# Substitutions in a nanobody against a putative pre-16S rRNA nuclease

The target is a putative pre-16S rRNA nuclease from an Actinomycetota bacterium: MRKIGLDVGSRRTGVALSDALCVTAQPFTTIYRSNFDDEVKTLRKLIEDHNVNEVIVGIPYSLNGTVGPQAQLVIDYIAKLRDNLNIPVLEWDERLTTVLAERSLASANLSHNKKKKLVDKVAAALILQSYLDSVQKKGR

The starting nanobody, numbered sequentially rather than by an antibody scheme: DVQLQASGGGSVQAGGSLRLSCVASQNISSISQMGWYRQVPGSQRERVALINRKGAYYAGSVEGRFTISRDNAKNSIYLQMNNLKPEDSAVYYCRAYLIRDYWGQGTQVTVSS

Predicted starting complex, target first:
């Protein structure tokens, strides 16, 4: 069964998907933020189509580890997902993953909007990969 | 930080019933998702049941036989297990889904034929 990773932003949510063995995470798609009902419907379809059994959501903590305004918005979003999904939604510390995603794409000759879409997917993949690696190190 | 204490396991003959309890160290009314998992030695833990504010969800192998419930006043969740089969024998764990994953200590269920 596969895992989904999410990088929830104000305008877009980056989506990553694991392989069936849960070893690697890959950038997959971007969900545009509109209203919760449409977003959760899209996510349910992805969960069903790809046989997903967990959703991992990055929390953008401040660098000192505190919950800032953006982290709180994501925490509130996770609470809504948990009420509307029949699989677990796990929180994961994403400090610096968006910065790393932007750095990995810095040399690409892409438009500002195309670059931001790709950054979201890559950040989601970094979040999910970090989770998958932690599960493997704990003896699986 | 939430501590979870699972209990209620034991030995029972096939067709019997058991009720597992999981008591949390703090108020669970703010915790949306909680669940029960089971593990047979040498295998990964599998989710048996999940409860959120809208409903309860089950693995296909236990649907119709097991019921998850929660009692916020007692800071507890339960797993009522009916019509038990030998393949239900496992260590059962409860889980709370928060910033950190919280697992209870396991409780052994053994179903004899």
């Amino acid at each position: 069964m596969r895992k989904i990773g999410l990088d929830v932003g104000s305008r877009r949510t980056g989506v990553a998907l694991s392989d069936a063995l849960c070893v690697t995470a890959q950038p997959f798609t971007t969900i545009y933020r509109s209203n919760f009902d449409d977003e959760v419907k899209t996510l349910r379809k992805l969960i069903e189509d790809h046989n997903v059994n967990e959703v991992i959501v990055g929390i953008p903590y401040s660098l000192n580890g505190t919950v800032g305004p953006q982290a709180q918005l994501v925490i509130d979003y996770i609470a809504k997902l948990r009420d509307n999904l029949n699989i677990p939604v796990l929180e994961w510390d994403e400090r610096l993953t968006t910065v790393l995603a932007e750095r990995s794409l810095a040399s690409a000759n892409l438009s500002h909007n195309k670059k931001k879409k790709l950054v979201d997917k890559v950040a989601a993949a970094l979040i999910l990969q970090s989770y998958l690696d932690s599960v493997q190190k704990k003896g699986r | 930080d939430v501590q979870l204490q699972a209990s209620g396991g034991g030995s029972v003959q096939a067709g019997g019933s058991l009720r597992l309890s999981c008591v949390a160290s703090q108020n669970i009314s703010s915790i949306s998702q909680m669940g029960w998992y089971r593990q047979v030695p040498g295998s990964q833990r599998e989710r048996v049941a999940l409860i959120n504010r809208k409903g309860a969800y089950y693995a296909g192998s236990v649907e119709g036989r097991f019921t998850i419930s929660r009692d916020n006043a007692k800071n507890s969740i339960y797993l009522q297990m009916n019509n038990l089969k030998p393949e239900d024998s496992a260590v059962y764990y409860c889980r709370a889904y928060l910033i950190r994953d919280y697992w209870g200590q396991g409780t052994q269920v053994t179903v004899s034929s």

Every structure and effect here is computed rather than measured, and each effect rests on a prediction model's assessment of the interface.

## 1. Gln33Asp, Leu50Asp and Ile99Val

Can these substitutions be regarded as beneficial for engaging the target? No, they are predicted to be highly detrimental.

In the starting design, CDR1 Gln33 hydrogen-bonds to the target backbone at Arg82, Leu85, Ile87 and Val89. CDR2 Leu50 rests against target Asn86, Ile87 and Pro88, and CDR3 Ile99 meets target Glu91. The mutant cannot be placed reliably, perhaps because aspartate neither donates hydrogen bonds nor suits a nonpolar patch.

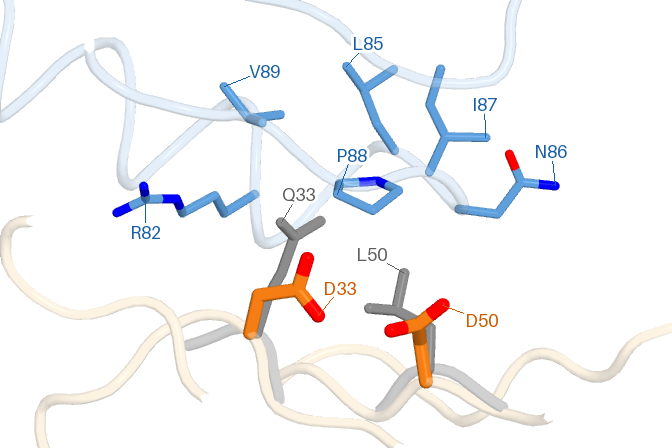
Gln33Asp and Leu50Asp overlaid on the earlier pose near target Arg82 and Leu85 to Val89, with old side chains gray, new ones orange and target residues blue. Each close-up shows one of several predicted models, with close polar atoms joined by dashes; the text counts only contacts that most of the models share.

## 2. Arg53Ser, Lys54Glu and Tyr57Lys

Does the nanobody bind better with these CDR2 substitutions? No, it is predicted to bind far worse.

Binder Arg53 forms a salt bridge with target Asp83, Lys54 hydrogen-bonds to target Asn84, and Tyr57 lies against target Asn86. Removing positive charge near Asp83 and adding an acid may explain why no convincing complex emerges.

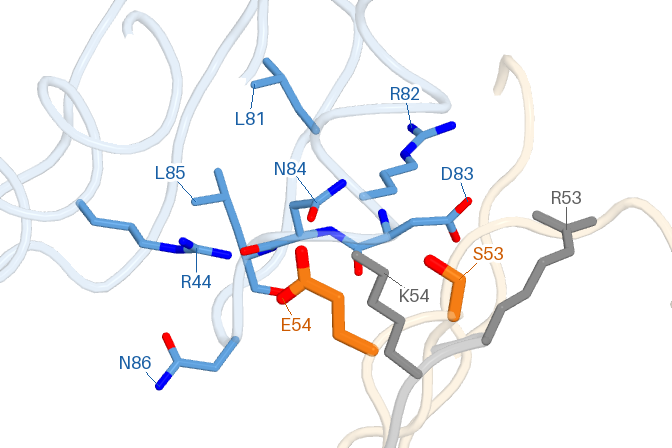
Lys54Glu and Arg53Ser overlaid on the earlier pose, with target Arg44, Asp83 and Asn84.

## 3. Leu50Lys and Arg53Gln

Is this pair's effect on affinity positive, negative or null? Strongly negative, as modelled.

Lysine would bring a charge to the nonpolar target residues Ile87 and Pro88, while glutamine cannot keep the salt bridge to target Asp83. Either could account for the mutant's uncertain placement.

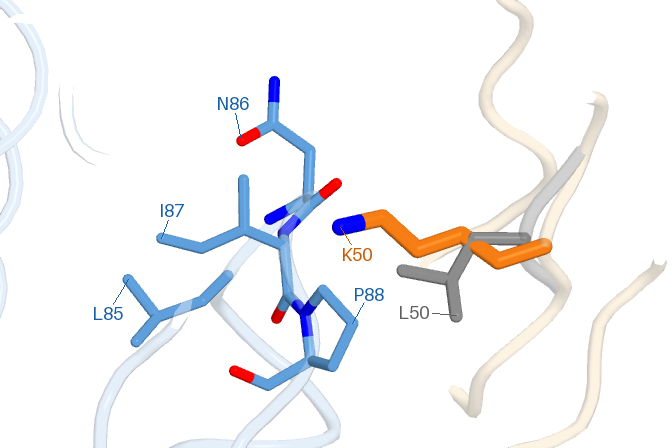
Leu50Lys overlaid on the earlier pose, beside target Leu85 to Pro88.

## 4. Arg95Leu and Ile99Phe

Would you expect these CDR3 substitutions to destabilise the complex? Yes, severe destabilisation is predicted.

Leucine gives up Arg95's salt bridge with target Glu54, and phenylalanine adds a bulky ring where Ile99 contacts target Glu91. With no dependable structure for the mutant, the cause stays open.

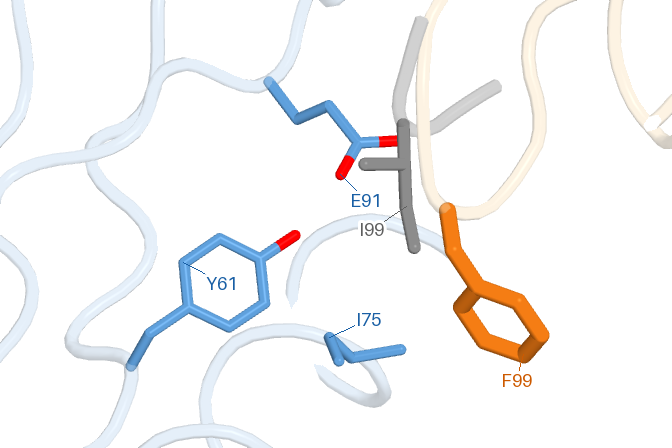
Ile99Phe with target Tyr61, Ile75 and Glu91.

## 5. Ser32Tyr, Leu50Ile and Asp101Trp

Can this trio be considered beneficial? No, it is computed to be very detrimental.

CDR1 Ser32 hydrogen-bonds to target Asp83, while CDR3 Asp101 only grazes target Leu90. Large rings may crowd these sites, and isoleucine's branching may fit position 50 poorly, but the modelled complex is too uncertain to tell.

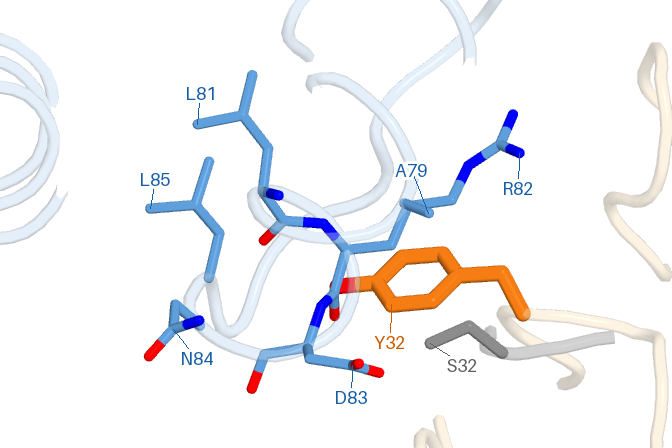
Ser32Tyr overlaid on the earlier pose, near target Ala79, Arg82 and Asp83.

## 6. Tyr97Trp and Leu98Ser

Does the nanobody bind better with this CDR3 pair? Yes, predicted binding improves, making this the best design so far.

Trp97 keeps tyrosine's backbone hydrogen bond to target Arg82 and its packing against target Pro88 and Leu90, which the larger ring may cover more fully. Leu98 only brushes the target, whereas Ser98 adds a backbone hydrogen bond to Arg82. Framework Arg47 loses its bond to the backbone of target Asn53. Neither substitution can be credited alone.

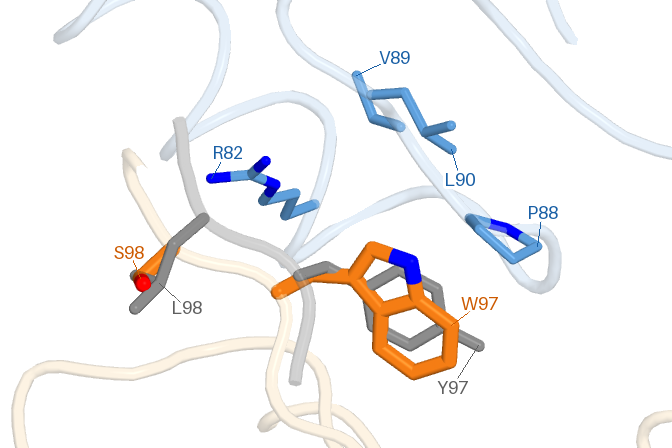
Tyr97Trp and Leu98Ser with target Arg82, Pro88, Val89 and Leu90.

## 7. Ser32Val and Ser98Leu

Is the effect of these substitutions on affinity positive, negative or null? Markedly negative in the prediction, relative to mutant 6.

Valine lacks the hydroxyl that lets Ser32 bond to target Asp83, and position 98, whose backbone bonds to target Arg82, returns to leucine. No clear binding arrangement results, so the fate of that backbone bond is unknown.

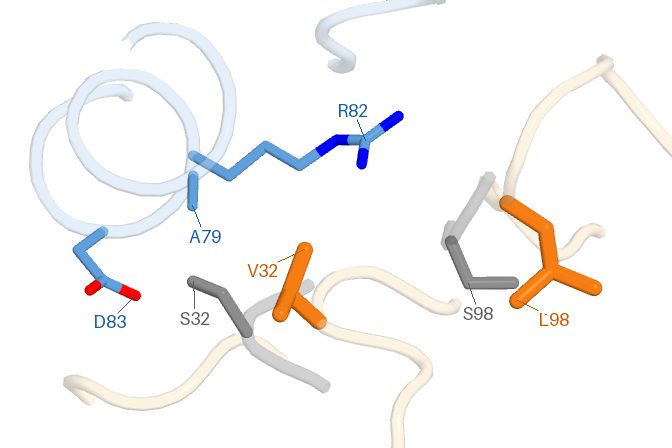
Ser32Val and Ser98Leu with target Ala79, Arg82 and Asp83.

## 8. Ser32Val, Trp97Tyr and Ile99Ser

Would you expect this combination to destabilise the complex? Yes, the modelled complex is much less stable.

The binder again loses the hydroxyl facing target Asp83, and the ring over target Pro88 and Leu90 shrinks. Ile99 has only glancing contact with target Tyr61 and Glu91 in mutant 6. The new geometry is unresolved, and no single cause stands out.

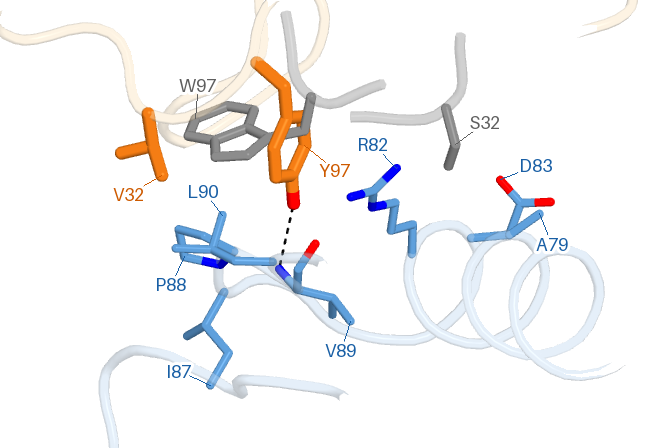
Trp97Tyr and Ser32Val with target Arg82, Asp83, Pro88 and Leu90.

## 9. Gln33Phe, Tyr57Leu and Trp97Phe

Can these substitutions be regarded as beneficial? No, they are predicted to harm engagement badly.

Phenylalanine cannot reproduce Gln33's hydrogen bonds to the target backbone, a plausible reason why the mutant finds no settled position. The side chains facing target Asn86, Pro88 and Leu90 also become smaller.

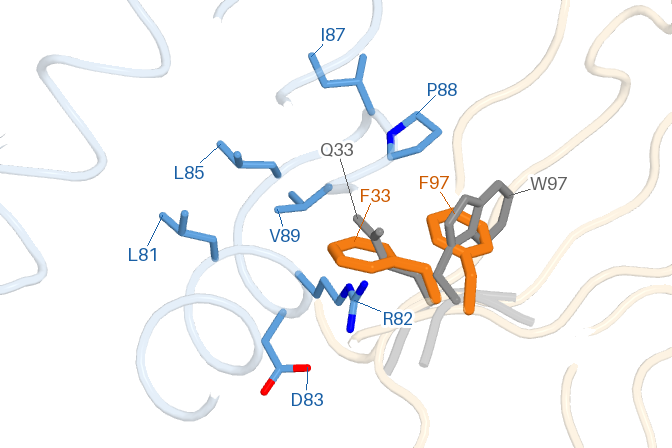
Gln33Phe and Trp97Phe overlaid on the earlier pose, with target Arg82, Leu85 and Ile87 to Val89.

## 10. Leu50Tyr, Asn52Arg and Tyr57Phe

Does the nanobody bind better with this CDR2 trio? No, computed binding is far worse.

Binder Asn52 hydrogen-bonds to the backbone of target Arg82 and Leu85, and Leu50 sits against target Ile87 and Pro88. Their replacements may be too large for such close contacts, while Phe57 keeps a ring for target Asn86. The model offers no trustworthy arrangement to check this against.

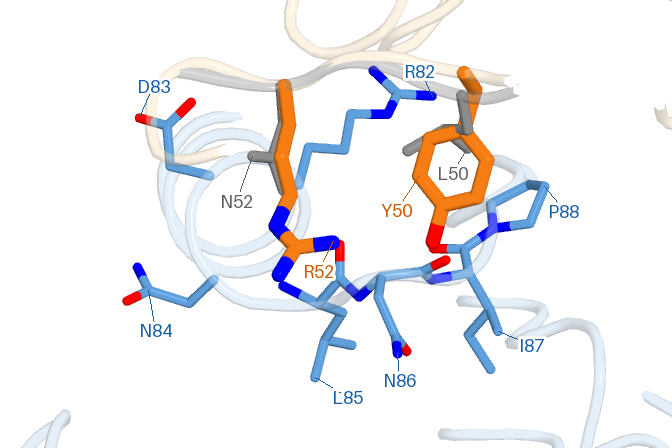
Asn52Arg and Leu50Tyr overlaid on the earlier pose, along target Arg82 to Pro88.

## 11. Arg53Pro, Trp97Pro and Asp101Met

Is their joint effect on affinity positive, negative or null? Sharply negative, by prediction.

The nanobody sits differently, and none of the new residues keeps a consistent contact with the target. Arg53's salt bridge to target Asp83 and Trp97's packing against target Pro88 and Leu90 are gone. The prolines may also distort their loops.

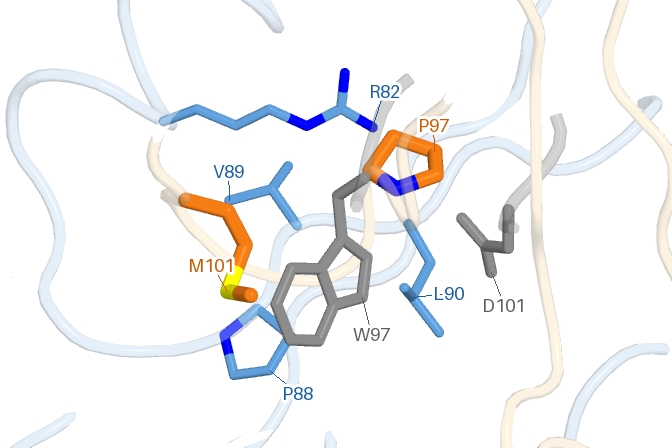
Trp97Pro and Asp101Met with target Arg82, Pro88, Val89 and Leu90.

## 12. Ser32Thr, Lys54Ser and Ile99Met

Would you expect these substitutions to destabilise the complex? Yes, a large loss of stability is predicted.

Serine may be too short to keep Lys54's hydrogen bond to target Asn84, although it removes a like charge near target Arg44. Threonine retains a hydroxyl for target Asp83, and methionine replaces a marginal contact. These changes do not clearly explain why the binding mode becomes uncertain.

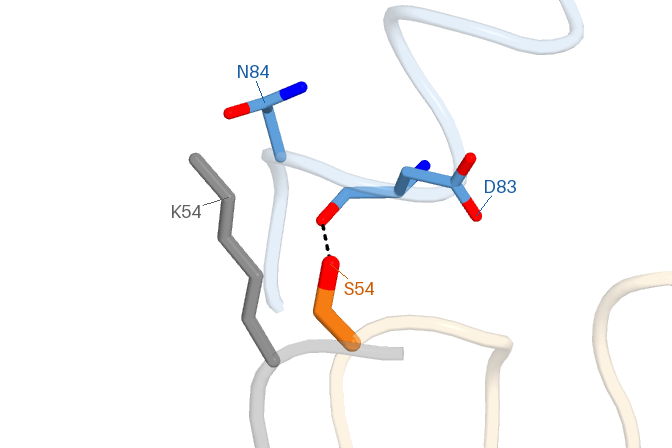
Lys54Ser with target Asp83 and Asn84.

## 13. Ser32Val, Ser98Leu and Ile99Ser

Can this combination be regarded as beneficial? Yes, it is predicted to be, and it replaces mutant 6 as the best design so far.

Val32 trades a hydrogen bond for packing against target Arg82 and Asp83. Leu98 keeps the backbone bond to Arg82, and Ser99 just grazes target Glu91. Binder Asn52 and Arg53 gain hydrogen bonds to Asp83, while Gln33 loses its bond to target Leu85.

Only Ile99Ser separates this design from mutant 7, so it is decisive in this background, perhaps by letting CDR3 settle differently. Yet mutant 8, which also has Val32 and Ser99, fares poorly with Tyr97 and Ser98.

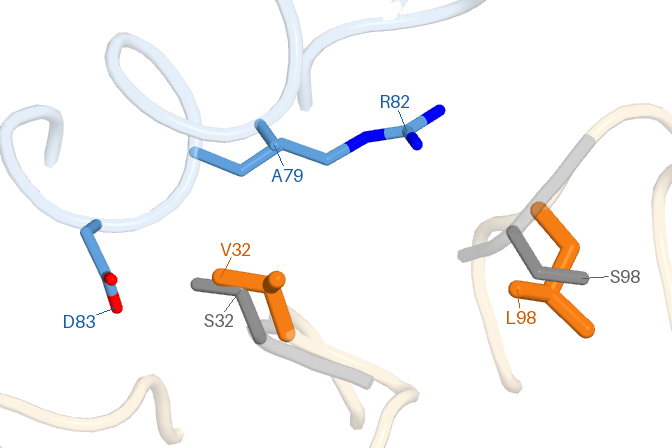
Ser32Val and Ser98Leu beside target Ala79, Arg82 and Asp83.

## 14. Tyr57Phe and Ser99Ile

Does the nanobody bind better with this pair? No, it is modelled to bind much worse than mutant 13.

The ring against target Asn86 loses its hydroxyl, isoleucine returns beside target Glu91, and the complex becomes poorly defined. Mutant 7 shows that restoring Ile99 is enough for such a drop, so Phe57 cannot be judged.

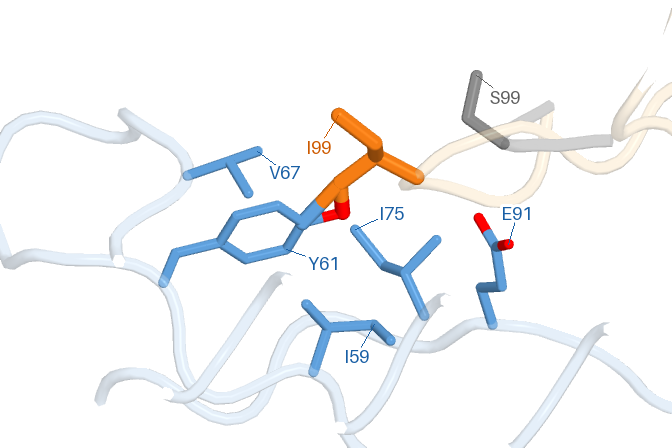
Ser99Ile with target Ile59, Tyr61, Val67, Ile75 and Glu91.

## 15. Leu50His, Tyr57Leu and Leu98His

Is this trio's effect on affinity positive, negative or null? The predicted effect is heavily negative.

Binder Leu50 and Tyr57 together cover target Asn86 and Pro88, and a polar histidine and a smaller leucine may do so less well. Leu98 bonds to target Arg82 through its backbone, so that substitution is harder to interpret, especially without a reliable mutant structure.

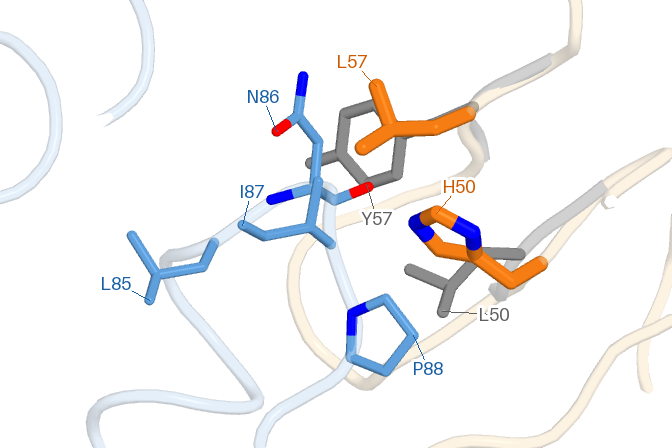
Leu50His and Tyr57Leu overlaid on the earlier pose, beside target Leu85 to Pro88.

## 16. Val32Pro, Gln33Asn and Arg53Tyr

Would you expect this set to destabilise the complex? Yes, computed stability falls steeply.

Asparagine keeps Gln33's amide but may not reach the backbone of target Arg82, Ile87 and Val89. Proline could reshape CDR1, and tyrosine removes a positive charge beside target Asp83. The mutant's orientation is left in doubt.

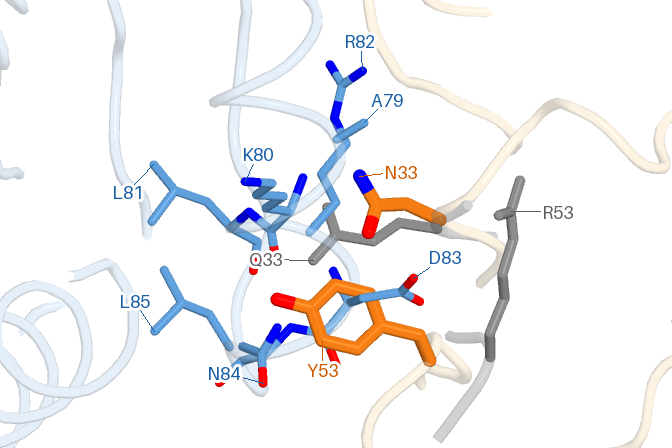
Arg53Tyr and Gln33Asn overlaid on the earlier pose, along target Ala79 to Leu85.

## 17. Arg95Val and Asp101Glu

Can these CDR3 substitutions be considered beneficial? Yes, predicted engagement improves on mutant 13, giving a new best design so far.

In mutant 13, Arg95 only skims target Glu54 and Leu90, so little seems lost when Val95 makes no lasting contact. Unlike the shorter aspartate, Glu101 packs against Leu90, despite nearing the like charge of Glu54. Binder Gln33 regains its bond to target Leu85, and Arg47 gains contact with target Ile87. Either substitution, or both, could be responsible.

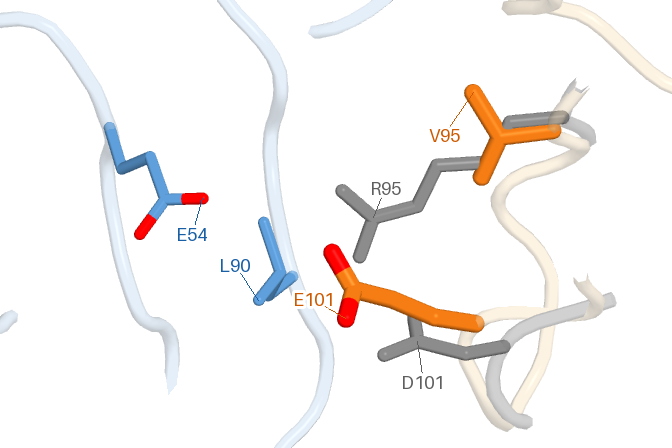
Asp101Glu and Arg95Val with target Glu54 and Leu90.

## 18. Leu50Asn and Leu98Thr

Does the nanobody bind better with these substitutions? No, predicted binding is far worse than for mutant 17.

Asparagine would replace Leu50's hydrophobic surface against target Asn86, Ile87 and Pro88 with a polar one. Threonine might disturb Leu98's backbone bond to target Arg82. Both explanations are tentative, as the mutant cannot be positioned with confidence.

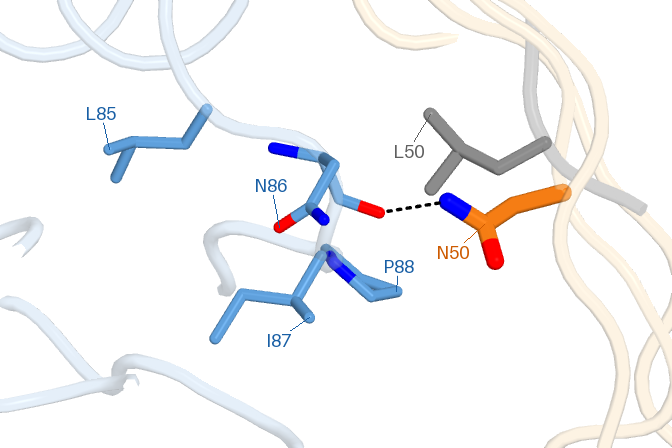
Leu50Asn overlaid on the earlier pose, beside target Leu85 to Pro88.

## What does this target want from a binder?

The best design overall is mutant 17, predicted to bind far better than the starting nanobody. It carries Ser32Val, Arg95Val, Tyr97Trp, Ile99Ser and Asp101Glu.

Its sequence: DVQLQASGGGSVQAGGSLRLSCVASQNISSIVQMGWYRQVPGSQRERVALINRKGAYYAGSVEGRFTISRDNAKNSIYLQMNNLKPEDSAVYYCVAWLSREYWGQGTQVTVSS

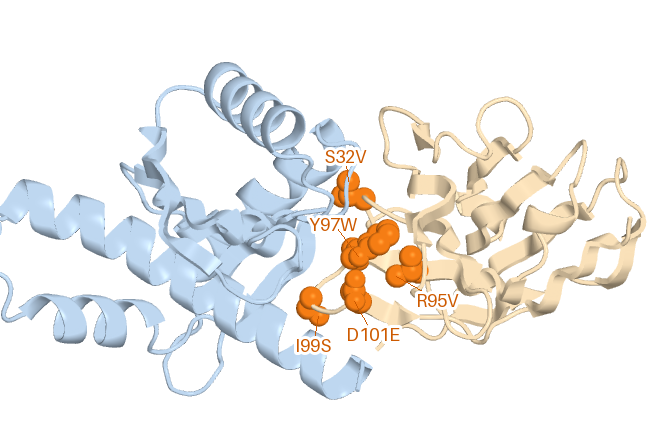
The whole final complex, with the target pale blue, the binder pale orange and side chains that differ from the start as orange spheres.

The predictions favor a binder that follows the target from Arg82 to Leu90, pairing with its exposed backbone and covering its nonpolar side chains. The amides of binder Gln33 and Asn52 hydrogen-bond to that backbone. Hydrophobic Leu50 and Trp97 cover target Ile87, Pro88 and Leu90, helped by framework Arg47 and by Glu101, while the Tyr57 ring lies against target Asn86. Basic Arg53 and Lys54 meet target Asp83 and Asn84, and compact Val32 rests against target Arg82 and Asp83.

The predictions also favor a small serine over isoleucine at binder position 99 when Val32, Trp97 and Leu98 are present, even though it hardly contacts the target. They disfavor every mutant that replaces Gln33, Leu50, Asn52, Arg53, Lys54 or Tyr57, or shrinks Trp97. Because those substitutions all come in groups, this argues for preserving that core as a whole without proving each member essential.